Swaps in a minibinder against an archaeal ParB/Sulfiredoxin domain-containing protein

Target sequence: MKGRWAMEWVEEDVTLVPLSWLKPHEEIKERNRDKLLEMTKRWGGYTKPLIVDKGTGAILDGHHRHSIAVLLGLKRVPALCVDYLNDERIQVDVWPNSGLASLTKEEVIEMSLSGGCFPPKTSRHIVAENTPPIFFTLDELMVYPSLKGPDGS

Starting binder, 87 residues: MAKNKVIERAEFQYGNYRLVVFEHKKGGKLILRLYKRDSDELEEFKKEFKEFIKKEFPEEYDEIIEIFDEYVDLEDFDDFDDFFVER

The two are predicted to dock like this:
Amino acid sequence: MKGRWAMEWVEEDVTLVPLSWLKPHEEIKERNRDKLLEMTKRWGGYTKPLIVDKGTGAILDGHHRHSIAVLLGLKRVPALCVDYLNDERIQVDVWPNSGLASLTKEEVIEMSLSGGCFPPKTSRHIVAENTPPIFFTLDELMVYPSLKGPDGS
Amino acid sequence: MAKNKVIERAEFQYGNYRLVVFEHKKGGKLILRLYKRDSDELEEFKKEFKEFIKKEFPEEYDEIIEIFDEYVDLEDFDDFDDFFVER
């Protein structure tokens, strides 16, 4: 039942975006980052995309995957780029111990653009449960595509 | 370039936990993705998951459980999305 009437992304919806474009809004936990880094090296790649606001590069989900990309020196990450503020299917909530009663999408974007971050486990985006399985190798993520004119000449 | 490199092999659900097992088409890797909504039944889920894996993936059981136990016992388990095992 999950995902039948909500966000149903497919693998073809995932794009590779520049790491430098991304703007986190939430701090990571170093122990979790370090464990994810170990597992990602073991996997040899990414199996789940980040979710990112297409207008700003704000990270909505995947802060630990972003953090390990920095440690690995990756150039790009796999992402679902969404129209966050206008997509009614995307809802933001707060974790119980966040210290917030609520959080708006605009506040998430404002935080990411300010260069600041909420404490870990502040915002919660349920749509992350609907991401497609993927596999992009670390080698693929280490390079930018070559720059070319229209039609790749 | 075909992006559909991963196929679904199995699905397990217990309460608000859902786990899907994917297989990478060329590498034989199993990718286990745990979806967690909100549950205080973690110990019951662990027990049922291990019984499921023992039944459905007996050859991979020891490796899957070793990785799962390392992952699921982290205080902030909700921050982890996937884990995997070689076949």
């Amino acid at each position: 039942m999950k995902g039948r009437w909500a966000m149903e992304w497919v693998e073809e919806d995932v794009t590779l975006v520049p790491l430098s474009w991304l703007k986190p809004h939430e701090e990571i936990k170093e122990r979790n980052r370090d464990k994810l880094l170990e597992m990602t090296k073991r996997w040899g790649g990414y199996t789940k995309p980040l979710i990112v606001d297409k207008g700003t590069g704000a990270i909505l989900d995947g802060h630990h995957r972003h953090s390990i990309a920095v440690l690995l020196g990756l150039k790009r990450v796999p992402a679902l780029c969404v129209d966050y503020l206008n997509d009614e299917r995307i809802q933001v909530d707060v974790w119980p111990n966040s210290g917030l009663a609520s959080l708006t999408k605009e506040e998430v974007i404002e935080m990411s653009l300010s260069g600041g971050c909420f404490p870990p486990k502040t915002s919660r985006h349920i749509v992350a449960e609907n991401t497609p399985p993927i596999f992009f190798t670390l080698d693929e993520l280490m390079v930018y595509p070559s720059l070319k004119g229209p039609d790749g000449s | 370039m075909a992006k559909n490199k991963v196929i679904e092999r199995a699905e397990f659900q217990y309460g608000n936990y859902r786990l899907v097992v994917f297989e990478h088409k060329k590498g034989g890797k199993l990718i286990l993705r745990l979806y967690k909504r909100d549950s205080d039944e973690l110990e019951e889920f662990k027990k049922e998951f291990k019984e499921f894996i023992k039944k459905e993936f007996p050859e991979e059981y020891d490796e899957i459980i070793e990785i799962f136990d390392e992952y699921v016992d982290l205080e902030d388990f909700d921050d982890f999305d996937d884990f995997f095992v070689e076949r």

All structures and binding effects here come from computation, not measurement.

1. D38M is predicted to hurt binding. The binder's Asp38 sits in a loop with no stable contact to the target, yet with methionine there the complex cannot be modelled with confidence. The contacts do not explain this. The starting design remains the current lead.

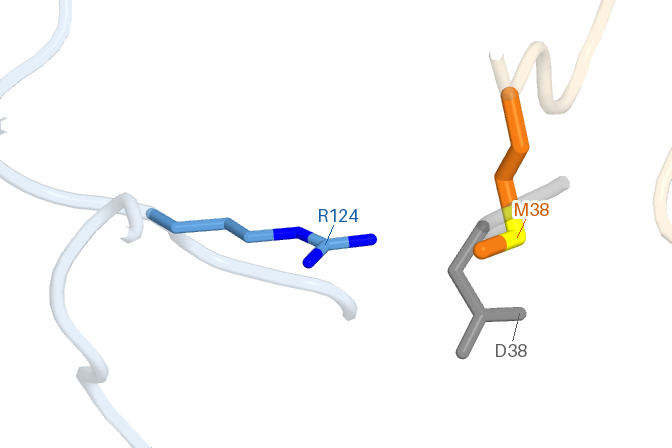
D38M laid onto the earlier design's pose near target Arg124, with the old side chain gray, the new one orange and target residues blue. Here and below, any dashes link polar atoms that lie close in one sampled model; the text goes by what most predictions agree on, which may be fewer bonds.

2. Next to the current lead, the R33D/F84V mutant is expected to bind worse. On binder strand 3, Arg33 hydrogen-bonds to the backbone of target Thr47 and Thr131, while Phe84 on strand 4 rests against target Trp43. The mutant has no reliable placement on the target. Both new side chains are shorter, and aspartate cannot donate arginine's hydrogen bonds, so either swap could be responsible. Neither is kept.

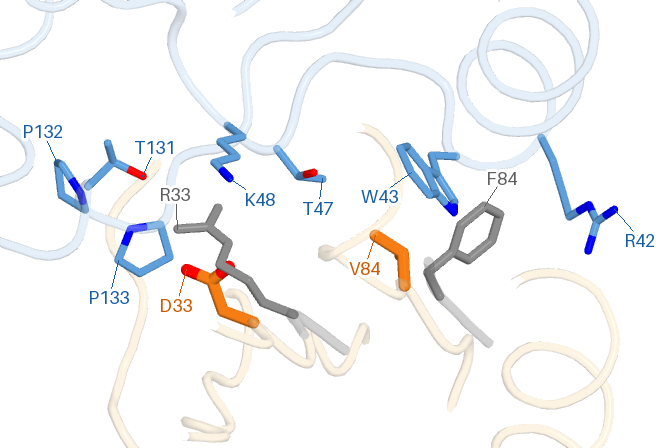
R33D/F84V, with target residues including Trp43, Thr47, Lys48 and Thr131.

3. In this binder, K36R/F83T makes little difference to predicted binding. Arginine at loop position 36 only grazes target Glu129, as lysine did. On strand 4, Phe83 brushes target Met39 and Trp43, and threonine just brushes Met39. Both positions look peripheral, and although binder Asp76 gains a contact with target Lys121, the current lead stands.

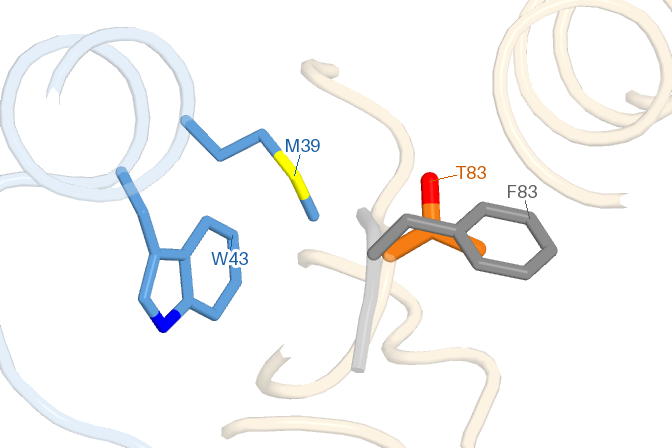
F83T, with target Met39 and Trp43.

4. D78N leaves an about equally good binder in the prediction. Loop residue Asp78 lies just within reach of target Trp95 and Lys121. Asparagine, similar in size but neutral, settles against Trp95, while binder Leu74 loses touch with target Lys35. The charge seems dispensable in this background, and the swap is not carried forward.

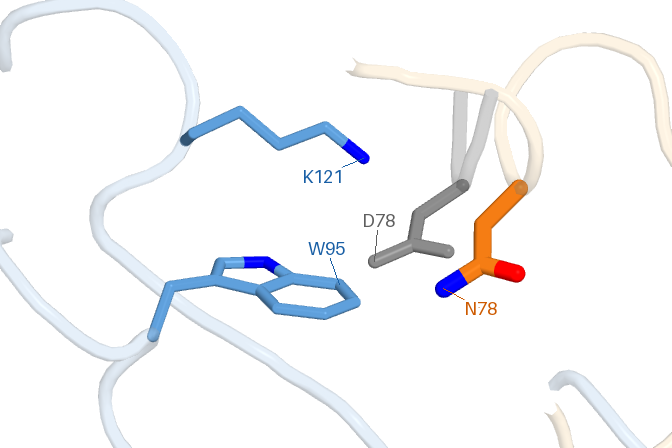
D78N, with target Trp95 and Lys121.

5. The I67Q/F83Y mutant is predicted to bind the target far better. On binder helix 2, Ile67 hardly reaches target Arg42, whereas glutamine lies against it and hydrogen-bonds to target Trp43. Nearby, binder Glu66 gains a salt bridge to Arg42. Binder Ile31 also picks up target Pro133, though Asp79 loses target His64. Tyr83 only skims Trp43, so the likelier contributor is Gln67, whose longer, polar side chain suits this edge of the target helix, but neither swap is tested alone. This mutant becomes the current lead.

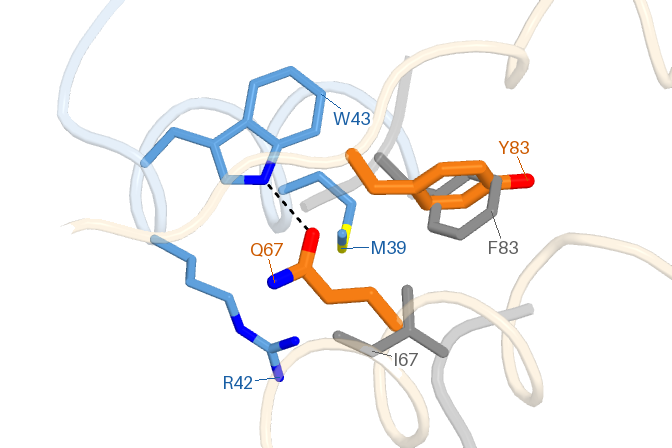
I67Q/F83Y, with target Met39, Arg42 and Trp43.

6. H24P appears to weaken modelled binding. His24, on binder strand 2, makes only glancing contact with target Glu11 and Phe135. Proline does lean on Phe135, but the binder moves: its Ile31 and Arg33 leave target Pro133, and the bridge from its Glu66 to target Arg42 breaks. Proline lacks a backbone NH and probably distorts the strand, which new contacts with target Ile134 and Phe135 fail to offset. The swap is dropped.

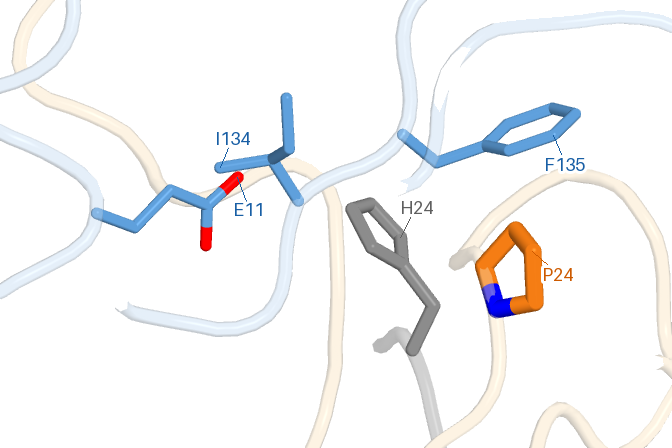
H24P, with target Glu11, Ile134 and Phe135.

7. Compared with the current lead, the D76P mutant has lower predicted affinity. In the binder's acidic loop, Asp76 forms a salt bridge with target Lys29, hydrogen-bonds to Asn32 and touches Lys121. Proline holds none of these. Binder Glu75 takes over Lys29, but the links from binder Gln67 to target Trp43 and from binder Asp78 to target Lys121 go. Loss of the carboxylate, a stiffer loop or both could account for this, and Asp76 stays.

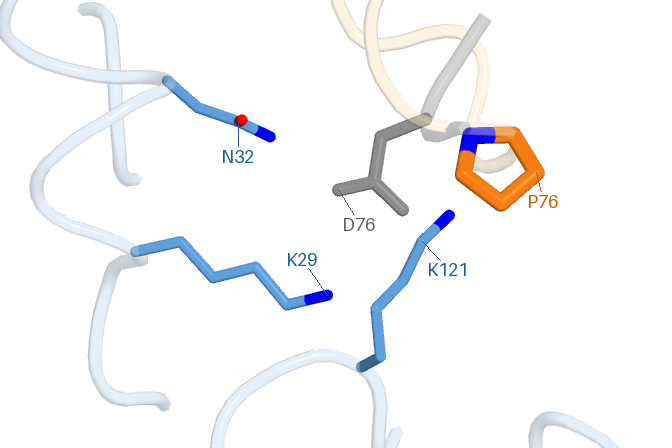
D76P, with target Lys29, Asn32 and Lys121.

8. In this binder, D78R/D81E sharply reduces predicted binding. In the current lead, Asp78 rests on target Trp95 and pairs with Lys121, and Asp81 in the same loop pairs with target Lys48. Arg78 finds target Asp61 but brings positive charge close to target Lys48 and Arg65. Glu81 keeps its charge yet holds no lasting contact, and the binder sits differently. Repulsion and the lost pairing with Lys48 are both plausible causes. Both swaps are discarded.

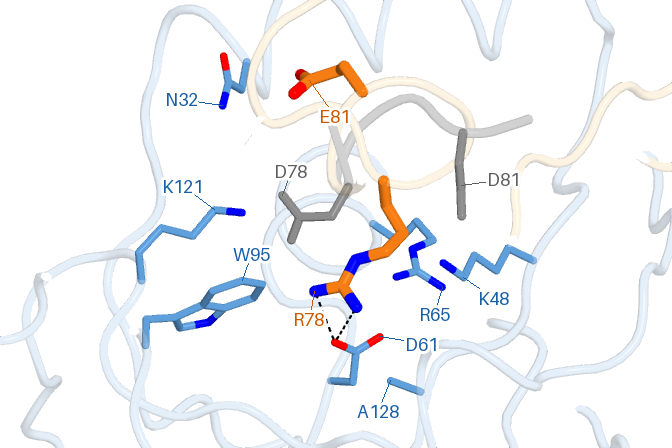
D78R/D81E, with target residues including Lys48, Asp61, Arg65, Trp95 and Lys121.

9. R33M leaves a much weaker binder in the prediction. Methionine lies against target Thr47 and Lys48 but cannot replace arginine's hydrogen bonds to the backbone of Thr47 and Thr131. The binder repositions, and its Phe80 comes off target Asn32 and Lys35. This swap isolates Arg33 and suggests that its hydrogen bonds set the register of the interface, which is worth more than relieving the like-charge approach to Lys48. Arg33 is retained.

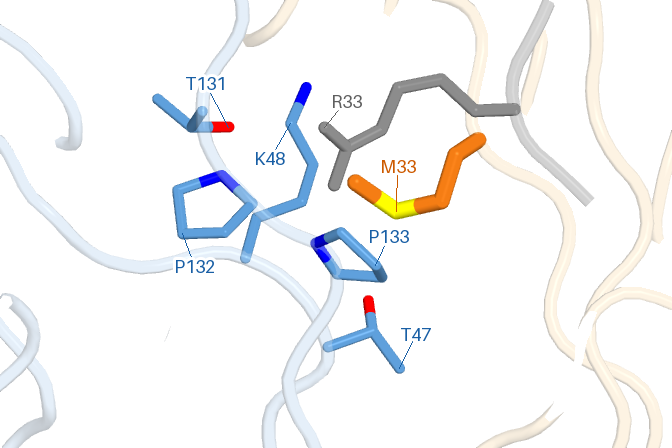
R33M, with target Thr47, Lys48, Thr131, Pro132 and Pro133.

10. The D78L mutant is computed to bind the target worse. Leucine gives up aspartate's salt bridge to target Lys121 and its contact with Trp95, and finds no other partner. Since asparagine was tolerated earlier, the trouble may be lost polarity as much as lost charge. The current lead is unchanged.

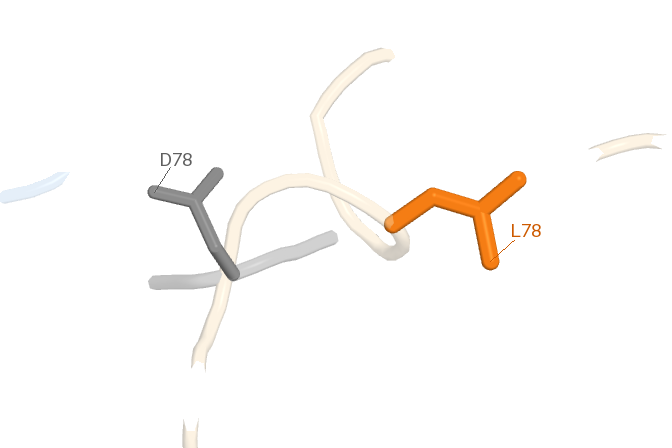
D78L, with the old binder laid onto the new pose and no target residue near enough to draw.

11. D76N seems to hurt binding in the model. Asparagine is close to aspartate in shape, yet it keeps none of the contacts with target Lys29, Asn32 or Lys121. Farther away, binder Lys5 loses its backbone hydrogen bond to target Glu11. Taken with the proline mutant, this points to a need for negative charge between the target's lysines, so Asp76 again stays.

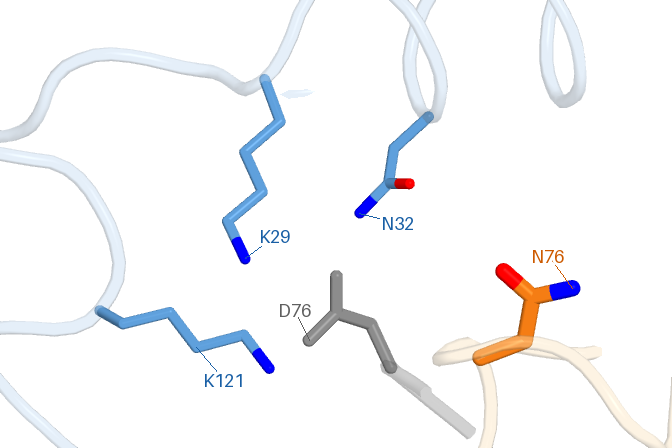
D76N, with target Lys29, Asn32 and Lys121.

12. Next to the current lead, the D79W/F80Q mutant is predicted to bind worse. In the acidic loop, Asp79 hydrogen-bonds to target Asn32 and pairs with Lys121, while Phe80 covers Asn32, Lys35 and Leu36 on the target helix. Trp79 finds no stable partner, and as the binder shifts, Gln80 ends up at target Lys48 and Glu129. The loop thus loses polar and hydrophobic anchoring together, and the effects cannot be separated. Neither swap is kept.

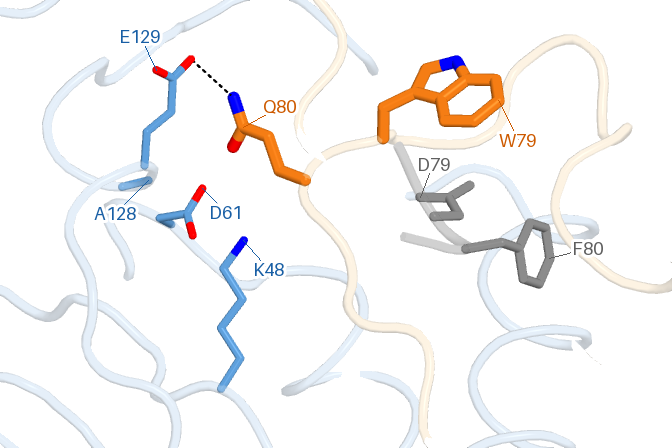
D79W/F80Q, with the old binder laid onto the new pose and target Lys48, Asp61, Ala128 and Glu129 drawn.

13. In this binder, R18L does not appreciably alter predicted binding. Neither arginine nor leucine at this strand 2 position engages the target consistently, which probably explains the indifference. The current lead stands.

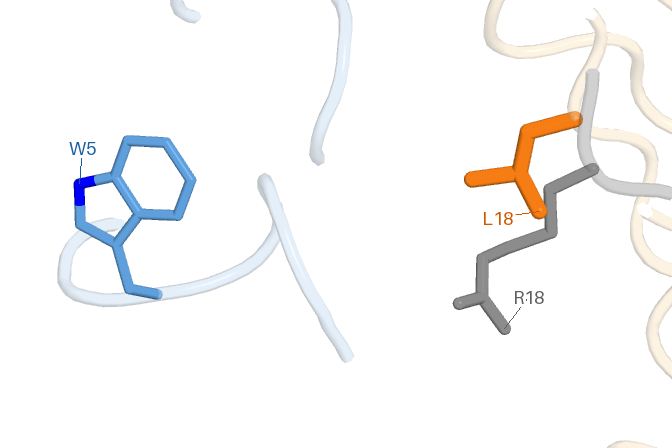
R18L, with target Trp5.

14. D78I leaves a weaker binder, according to the prediction. Isoleucine keeps the contact with target Trp95 but cannot pair with Lys121, and the binder's placement changes. Touching Trp95 is evidently not enough: as with leucine, a purely hydrophobic side chain seems ill suited to this charged neighborhood. Asp78 is retained.

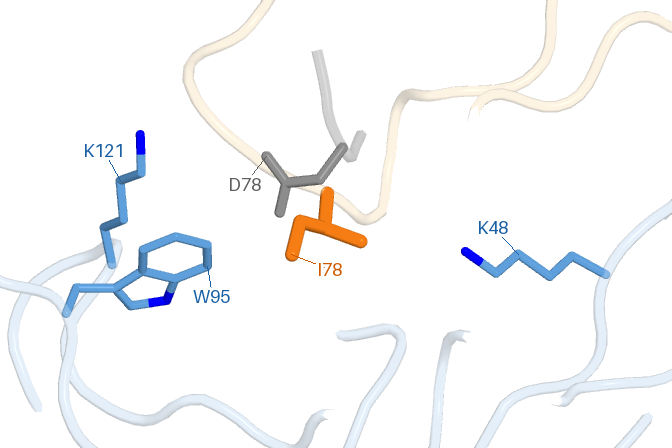
D78I, with target Lys48, Trp95 and Lys121.

15. The V6F mutant is predicted to bind the target better. On binder strand 1, Val6 reaches only target Pro133 in the current lead, whereas phenylalanine spreads across Pro133, Ile134 and Phe135. Binder Tyr35 gains a contact with target Glu129, while Arg33 gives up Pro133. The larger ring probably buries more of this hydrophobic target loop. The swap is carried forward into a new current lead.

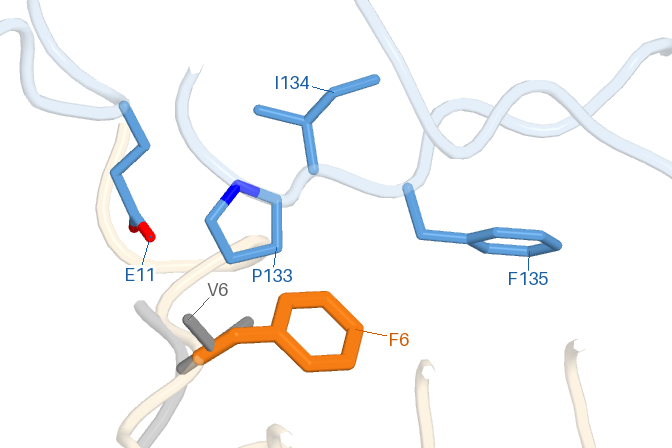
V6F, with target Glu11, Pro133, Ile134 and Phe135.

16. F22Y seems not to matter for modelled binding. On binder strand 2, either ring sits against target Pro133, and the added hydroxyl makes no hydrogen bond to the target. Binder Asn4 gains a contact with target Val10 without evident benefit, so Phe22 stays.

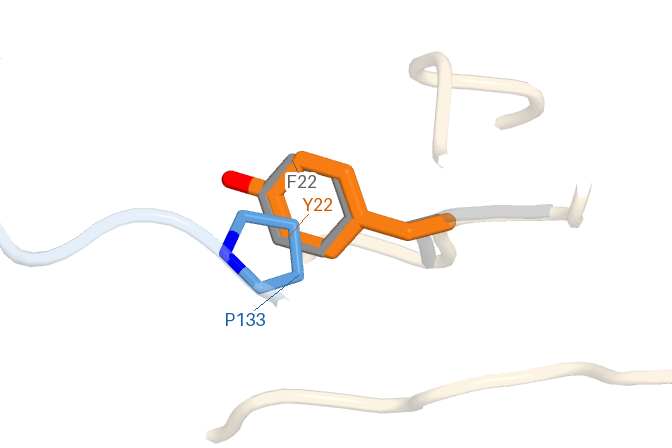
F22Y, with target Pro133.

The best design overall is the lead from mutant 15, carrying V6F/I67Q/F83Y. It is predicted to bind far better than the start, with a confidently modelled interface.

Final sequence: MAKNKFIERAEFQYGNYRLVVFEHKKGGKLILRLYKRDSDELEEFKKEFKEFIKKEFPEEYDEIIEQFDEYVDLEDFDDFDDYFVER

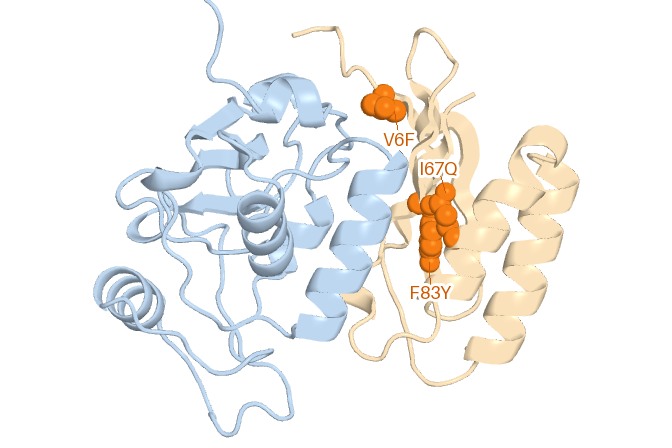
The whole final complex, with the target pale blue, the binder pale orange and the side chains that differ from the start as orange spheres.

Against this target, the predictions favor arginine at binder position 33, hydrogen-bonding to the backbone of target Thr47 and Thr131. Beside it, the target's Pro133 to Phe135 loop suits hydrophobic cover: phenylalanine at binder position 6, an aromatic ring at 22 and isoleucine at 31. The target helix running from Asn32 to Trp43 takes a mixed surface, with binder Tyr71, Phe80 and Phe84 supplying rings and Glu66 and Gln67 meeting target Arg42 and Trp43. The support for Gln67, Phe80 and Phe84 comes from contacts and paired swaps only.

Toward target Lys29, Asn32, Lys48 and Lys121, the predictions favor short, mostly acidic side chains in the binder's loop. Position 76 appears to need its charge, 78 does best small and polar, and the aspartates at 79 and 81 are worth keeping, though each was changed only as part of a pair. The models disfavor hydrophobic residues at 78, proline at 24 or 76, loss of Arg33 and probably added positive charge near target Lys48. Binder positions 18, 36 and 83 look permissive, but the unexplained result at 38 cautions against assuming that a residue without contacts is free to change.